Nanobody design against a clostridial DUF4111 domain

The target was a DUF4111 domain-containing protein from Clostridium sp. JN-9, possibly a single domain of the full protein. The site comprised one face of a helix, the following loop and a residue near the N-terminus.

Target sequence: MVTIDNATYIILNLCRVLAYVQDGLVLSKKEGGEWGLKNIHRKYQGLIKEALVCYTSDQNMIPNASLAVEYCKYMKNNIGL

Starting nanobody: QVQLQESGGGLVEAGGSLRLSCLGSGLSFSLMSMGWFRQAPGKEREFVASIISTGDVTNYADSVKGRFTISRDNAKNTVYLQMSSLKPEDTAVYYCAGARSKSSTVWGQGTQVTVSS

Predicted complex (target, then binder):
């Protein structure tokens, strides 16, 4: 479940996992978010950007929960889960 | 300790506009991500919009994109929701919310918005 306490980490970690599965890249959370902004479907760019900025500025994001759920399903499908 | 109070709700005709305000009190307002949620009778509370502490990153629910604008004025400890092109389905109690790292979410008491057809 995506909550205020975990949204930033879930969003960025899915970027990291996809980057590893697709390209063999071992990325930090910050690098994962940056990779995601270049590589993930445009509709999720705002969500990823918000997560990245909140992570790097040490604040919790207030997630768009329905978009975050859709993003998680999209990412798991592309990862092969 | 932060407290939030919404204002600006009321009755408005469809197609109209309304501006909600959320006044924060306490020392950490400028450090918080802020957001608006709404809850219509018989429905779950839903995300409307969010804005990070510095004000330069925002996010919106699809149902309000292009019609609603979130903004903040940290000098006044206030977050705004400018609502335009209002529809009857926007009728709800609107709640302001705030969060920062390792803090629990703070909620306001809510302000009623009613959009008549």
């Amino acid at each position: 479940m995506v909550t205020i306490d975990n949204a930033t980490y879930i969003i960025l970690n899915l970027c990291r996992v996809l980057a590893y599965v697709q390209d063999g890249l071992v990325l930090s959370k910050k690098e994962g978010g940056e990779w995601g902004l270049k590589n993930i479907h445009r509709k999720y760019q705002g969500l990823i950007k918000e997560a990245l900025v909140c992570y790097t500025s040490d604040q919790n994001m207030i997630p768009n929960a329905s978009l975050a759920v859709e993003y998680c399903k999209y990412m798991k499908n592309n990862i092969g889960l | 300790q932060v407290q939030l109070q919404e204002s600006g709700g009321g009755l408005v005709e469809a197609g109209g506009s309304l501006r909600l305000s959320c006044l924060g009190s306490g020392l950490s307002f400028s450090l918080m991500s802020m957001g608006w949620f709404r809850q219509a009778p018989g429905k779950e509370r839903e995300f409307v919009a969010s804005i990070i502490s510095t004000g330069d990153v925002t996010n919106y629910a699809d149902s309000v994109k292009g019609r609603f604008t979130i903004s903040r004025d940290n000098a006044k400890n206030t977050v705004y929701l400018q609502m335009s092109s209002l529809k009857p389905e926007d009728t709800a109690v609107y709640y302001c919310a705030g969060a920062r790292s390792k803090s629990s979410t703070v909620w306001g008491q809510g302000t009623q918005v009613t959009v008549s057809s």

Numbering is sequential along each chain, rather than by an antibody scheme. All structures were models, and the effects on binding were predicted from those interfaces, not measured.

Initially, the binder's framework residues Phe37 and Phe47 lay against target Ile62. CDR2 met the helix around target Glu50 and Val53, while CDR1 and CDR3 reached the loop. Each round was compared with the parent sequence, meaning the best design so far.

Round 1 combined Leu31Arg in CDR1 with Ser53Ala in CDR2, and predicted affinity was higher. Arginine only grazed target Gln59, as leucine had. Alanine gave up the serine side-chain hydrogen bond to Gln59 but kept the backbone one. These contacts did not explain the gain. Both substitutions entered the parent sequence.

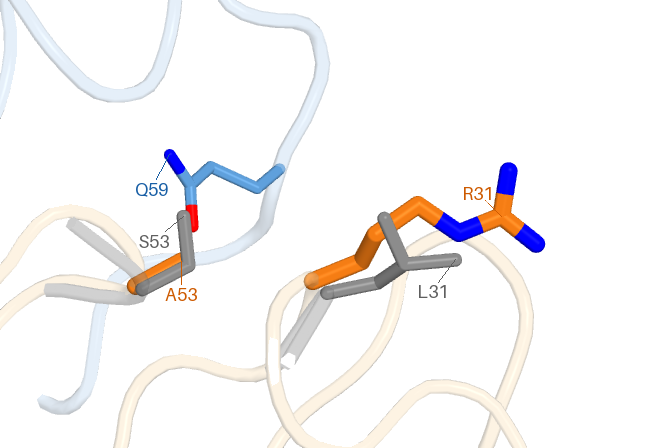
Ser53Ala and Leu31Arg near target Gln59, with old side chains in gray, new ones in orange and target residues in blue. Each close-up shows one of several predicted models, with close polar atoms joined by dashes; the text counts only contacts that most of the models share.

Round 2 tested Ser101Arg in CDR3, which was strongly favored by the calculation. Serine had only brushed the target loop, whereas arginine lay against target Asp58 and formed a salt bridge with it. A long cationic side chain reaching that carboxylate probably accounted for the gain, although binder Arg100 lost its backbone hydrogen bond to target Asn60 in this model. Arg101 was kept.

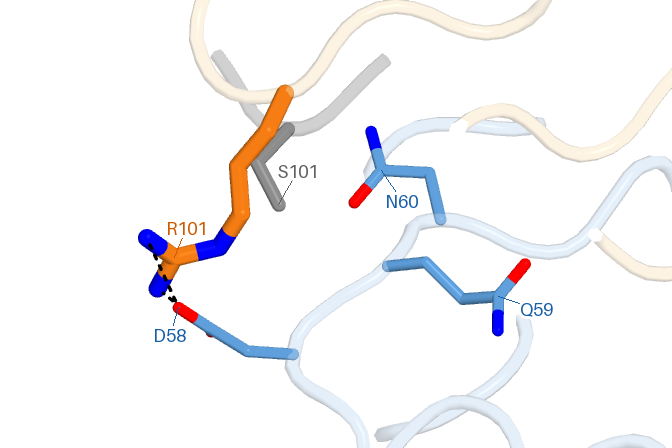
Ser101Arg with target Asp58, Gln59 and Asn60.

Round 3 introduced Thr54Ser in CDR2, and the variant was more likely to bind, by the model. Neither residue made steady contact with the target, so the interface offered no explanation. Ser54 was carried forward.

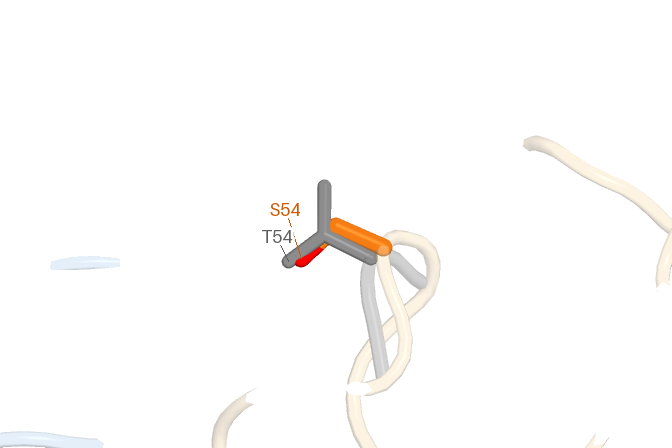
Thr54Ser, with no target residue close enough to draw.

Round 4 brought together Arg31Trp, Ile52Leu, Val57Lys and Asn59Pro, and predicted affinity was much lower. Binder Val57 had packed against target Lys49 and Glu50, and its replacement put a positive charge close to Lys49. Leu52 shifted from target Val53 to Cys54 and Gln59, Pro59 lost the asparagine's hydrogen bond to target Asn64, and Trp31 had no steady partner. Binder Ser50 also stopped bonding to target Glu50. Charge repulsion was one plausible cause among several, and the set was dropped.

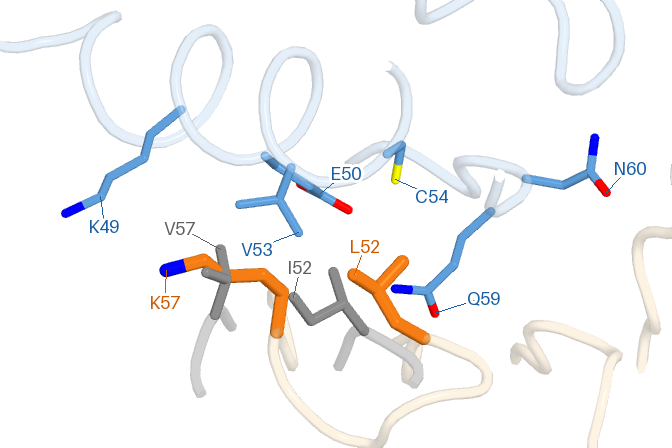
Ile52Leu and Val57Lys with target Lys49, Glu50, Val53, Cys54 and Gln59.

In round 5, Ser33Thr, Ile52Val, Asp56Ser and Ser104Pro were together expected to enhance affinity. In CDR1, Thr33 gave up the serine's hydrogen bond to target Gln59, kept the one to the Asn60 backbone, and packed against Met61 and Ile62. Val52 touched target Glu50 as well as Val53, while Ser56 and Pro104 made little or no contact. Binder Asn59 exchanged its bond to target Asn64 for one to the Gly46 backbone. A closer fit may have helped, but this round could not apportion credit. All four joined the parent sequence.

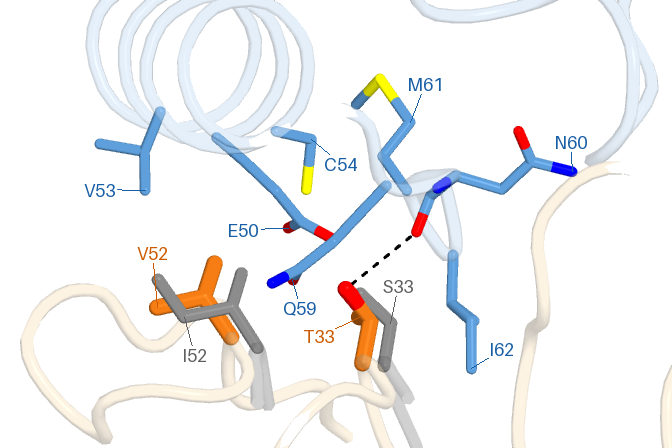
Ser33Thr and Ile52Val with target Glu50, Val53, Asn60, Met61 and Ile62.

Round 6 combined Met34Leu, Val57Gly, Ala97Ser and Arg100Val, a set strongly disfavored by the calculation. No reliable complex emerged. Glycine removed the side chain that had covered target Lys49, Glu50 and Val53, a possible cause, though the other substitutions could not be cleared. None was kept.

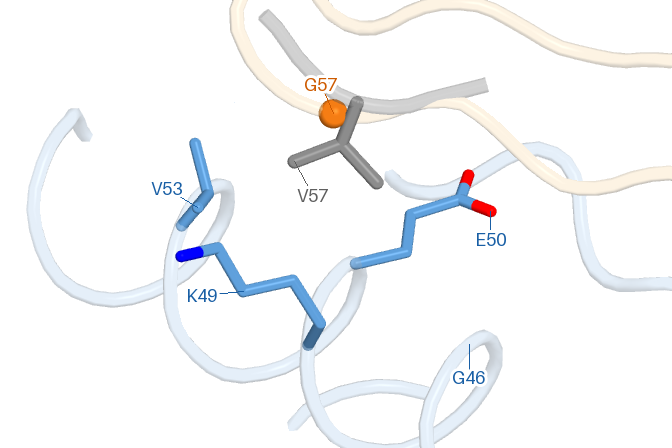
Val57Gly with target Gly46, Lys49, Glu50 and Val53.

Round 7 made the reversion Arg31Leu, and predicted affinity was much lower. Both residues merely skimmed target Gln59, so direct contacts left the difference unexplained. The comparison did show that arginine mattered in this background, perhaps through its charge or its compatibility with solvent. Arg31 stayed.

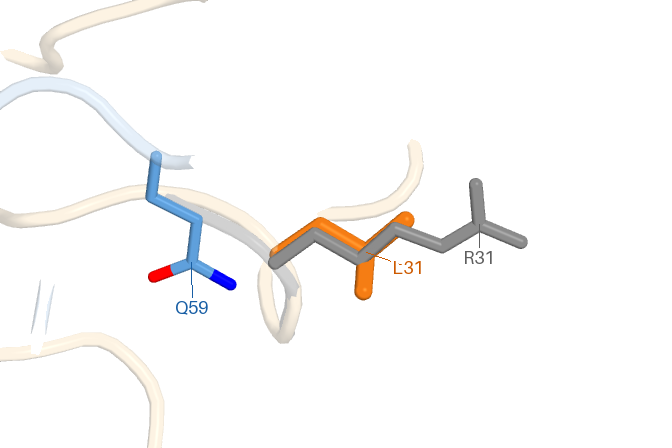
Arg31Leu beside target Gln59.

Round 8 paired Arg31Ile with Thr33Val, giving a design far less likely to bind, by the model. Valine resembles threonine in shape and still packed against target Met61 and Ile62, but without a hydroxyl it lost the bond to the Asn60 backbone. Ile31 remained marginal to the interface. Since replacing Arg31 alone had been costly, the hydroxyl's share was uncertain. Both were discarded.

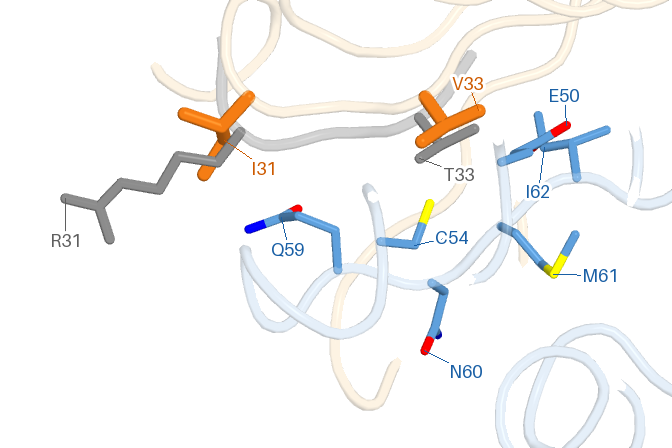
Thr33Val and Arg31Ile with target Gln59, Asn60, Met61 and Ile62.

Round 9 placed Ser28Pro in CDR1, and predicted affinity was essentially unchanged. The position had no steady target partner before or after, and the loop apparently tolerated proline. The parent sequence retained serine.

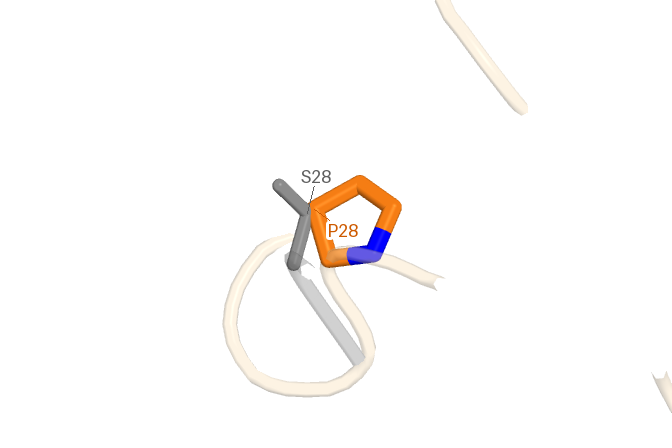
Ser28Pro, with no target residue within drawing range.

In round 10, Arg100Tyr in CDR3 was expected to reduce affinity. Arginine had bonded to target Asn60 through its backbone, whereas tyrosine made only glancing contact there. The side chain may therefore have mattered indirectly, by influencing how the loop sat. Arg100 remained.

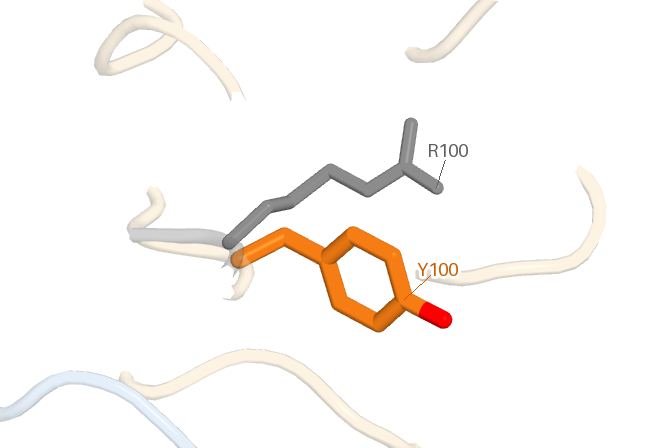
Arg100Tyr, with no target residue near enough to be shown.

Round 11 combined Thr33Ser, Arg100Gln, Ser103Arg and Thr105Val, and the calculation disfavored the result. Ser33 regained the bond to target Gln59 but lost contact with Met61, and binder Val52 lost contact with target Glu50. Gln100 preserved the backbone bond to target Asn60, Val105 still met target Ile4, and Arg103 found no partner. Looser packing may have contributed, and the set was not adopted.

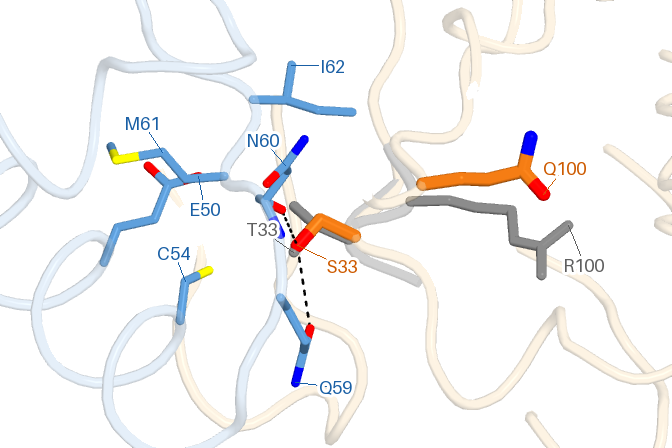
Thr33Ser and Arg100Gln with target Glu50, Gln59, Asn60, Met61 and Ile62.

Round 12 tested Ala99Gly in CDR3, which made binding far less likely, by the model. Alanine had rested against target Asn60 and Ile62, and with glycine the nanobody could not be placed reliably. Losing that methyl group may have left a gap, made the loop more flexible, or both. Ala99 was retained.

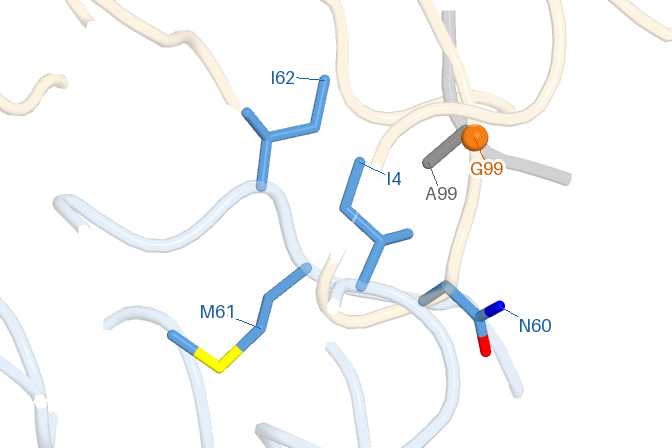
Ala99Gly, laid onto the parent sequence's pose, with target Ile4, Asn60, Met61 and Ile62.

Round 13 isolated Thr33Ser, and predicted affinity was lower. Serine bonded to both target Gln59 and the Asn60 backbone but lost the packing against Met61 and Ile62. Threonine's methyl group thus appeared to be worth more than the extra hydrogen bond, and Thr33 stayed.

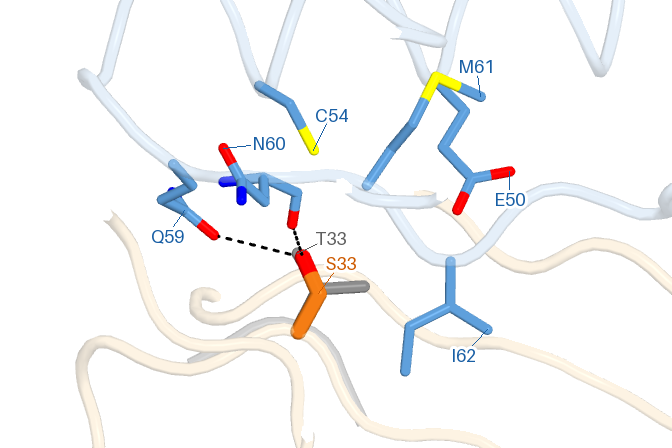
Thr33Ser with target Gln59, Asn60, Met61 and Ile62.

Round 14 introduced Ser50Gly, Val57Pro, Ala97Thr and Arg101Lys, which were expected to reduce affinity sharply. Gly50 lost the serine's hydrogen bond to target Glu50 and its packing against Ile62. Lys101 kept the salt bridge to target Asp58 but not arginine's bond to that residue's backbone. Pro57 and Thr97 had the same partners as their predecessors. The lost bonds were reasonable suspects, though neither was isolated, and the parent sequence stood.

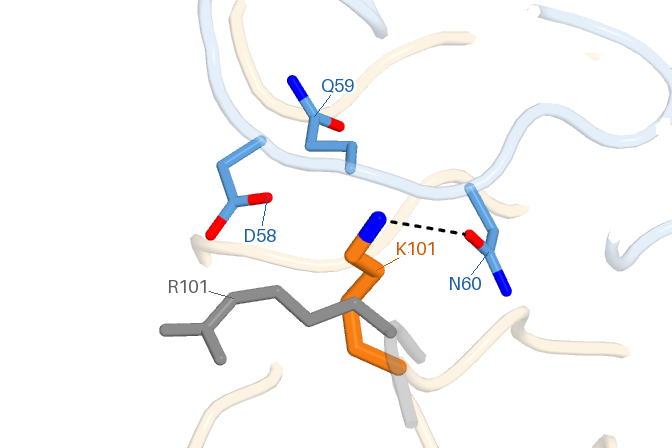
Arg101Lys with target Asp58, Gln59 and Asn60.

In round 15, Thr105Tyr in CDR3 left predicted affinity about the same. Threonine had touched target Ile4, while the aromatic ring lay against Ile62 instead. Binder Thr33, Val52 and Arg101 each lost some packing, which may have offset the new contact. Thr105 was kept.

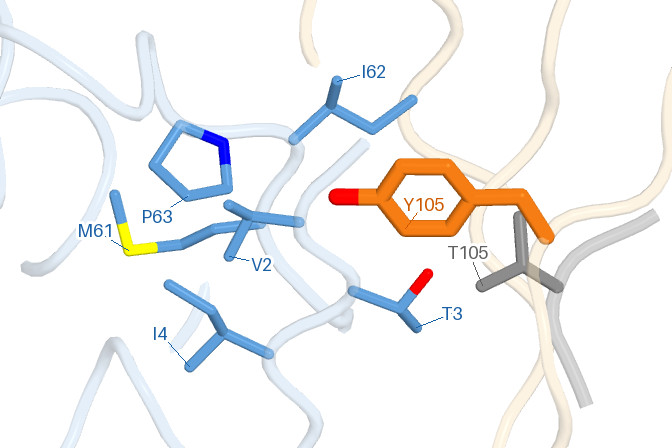
Thr105Tyr with target Ile4, Met61, Ile62 and Pro63.

Round 16 paired Thr33Val with Ser50Lys, and the calculation strongly disfavored them. The model gave no dependable binding mode. Both hydroxyls had made hydrogen bonds, Thr33 to the target Asn60 backbone and Ser50 to target Glu50. Lysine could in principle pair with Glu50, but may have been too long for the space beside Ile62. Neither substitution was carried forward.

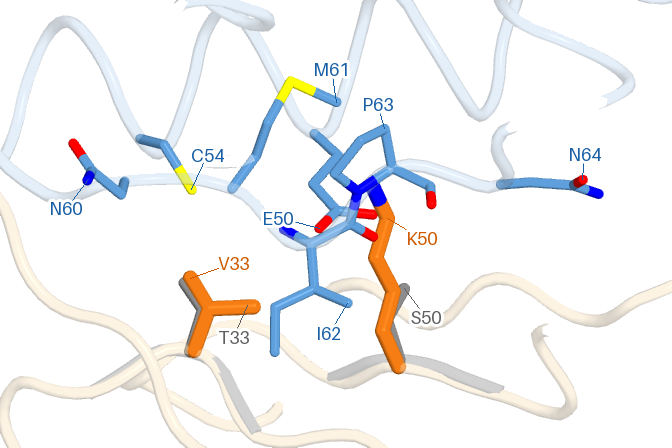
Thr33Val and Ser50Lys, laid onto the parent sequence's pose, with target Glu50, Asn60, Met61 and Ile62.

Round 17 tested Val52Glu in CDR2, and the variant was less likely to bind, by the model. Glutamate still touched target Val53 and gained a hydrogen bond to Gln59, but lost valine's packing against Glu50. A longer, acidic side chain probably suited this partly nonpolar patch poorly, particularly near another carboxylate. Val52 remained.

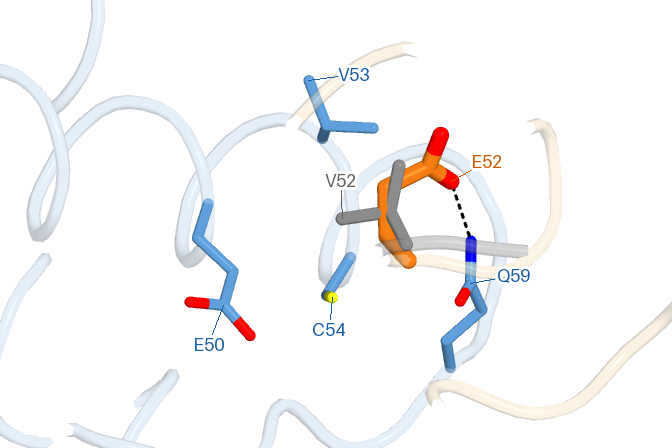
Val52Glu with target Glu50, Val53, Cys54 and Gln59.

Round 18 combined Thr33Leu, Val52Trp, Asn59Trp and Thr105Trp, and predicted affinity was far lower. No credible complex was obtained. Every substitution added bulk at a contact position, and the groups on binder Thr33 and Asn59 that had bonded to target Asn60, Gly46 and Glu50 were gone. Crowding was a likely but unproven cause, and the set was dropped.

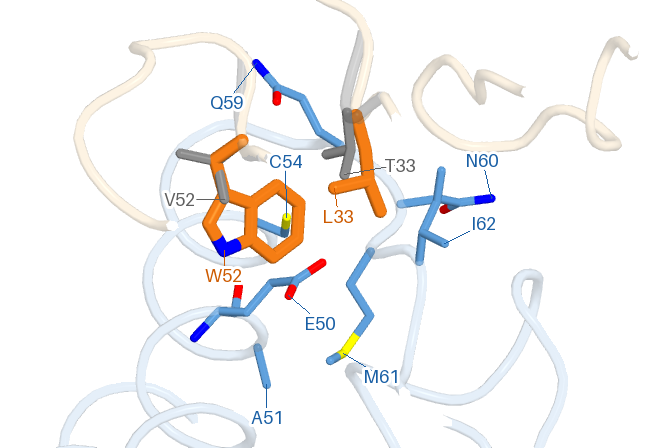
Thr33Leu and Val52Trp, laid onto the parent sequence's pose, with target Glu50, Cys54, Gln59, Met61 and Ile62.

In round 19, Val52Leu was expected to reduce affinity greatly. Leucine kept the contacts with target Glu50 and Val53 and added Cys54, yet binder Ser50 lost its hydrogen bond to Glu50. That bond had also disappeared with Leu52 in round 4, suggesting that leucine's shape disturbed the neighboring polar contact. Valine was retained.

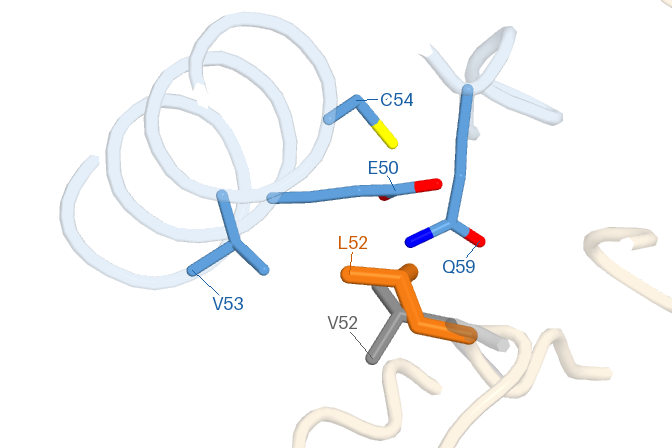
Val52Leu with target Glu50, Val53, Cys54 and Gln59.

The best design overall was the parent sequence established in round 5, carrying Leu31Arg, Ser33Thr, Ile52Val, Ser53Ala, Thr54Ser, Asp56Ser, Ser101Arg and Ser104Pro. Its interface was modelled with confidence, and its predicted affinity was far higher than at the start.

Final sequence: QVQLQESGGGLVEAGGSLRLSCLGSGLSFSRMTMGWFRQAPGKEREFVASIVASGSVTNYADSVKGRFTISRDNAKNTVYLQMSSLKPEDTAVYYCAGARRKSPTVWGQGTQVTVSS

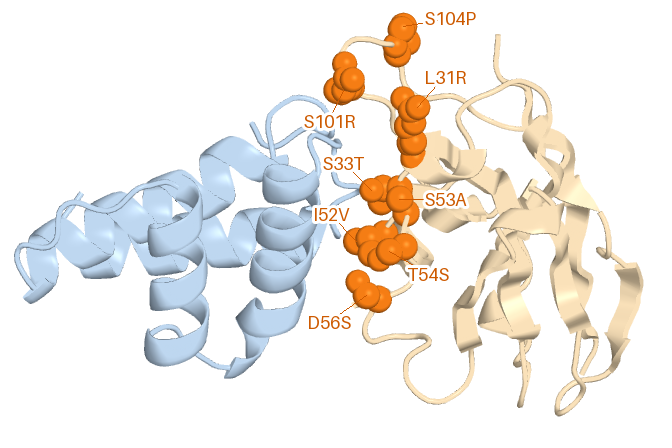
The final complex, with the target in pale blue, the binder in pale orange and side chains that differ from the start as orange spheres.

For this target, the predictions favored a close enclosure of target Ile62 by binder Phe37, Phe47, Thr33, Ser50 and Ala99. Position 33 did best with threonine, offering a hydroxyl to the target Asn60 backbone and a methyl group for packing, and position 99 preferred alanine to glycine. Along the helix, the favored design had compact valines at binder positions 52 and 57 against target Val53, with Ser50 and Asn59 bonding to target Glu50. Arginine was favored at 101, opposite target Asp58, and for less evident reasons at 31 and 100. Positions 28 and 105 tolerated the single substitutions tried.

The calculations argued against leucine or glutamate at binder position 52 and hydrophobic replacements for Arg31. On the weaker evidence of combined substitutions, they also disfavored a positive charge beside target Lys49, bulky residues at the center of the interface, and loss of the hydroxyls at binder positions 33 and 50.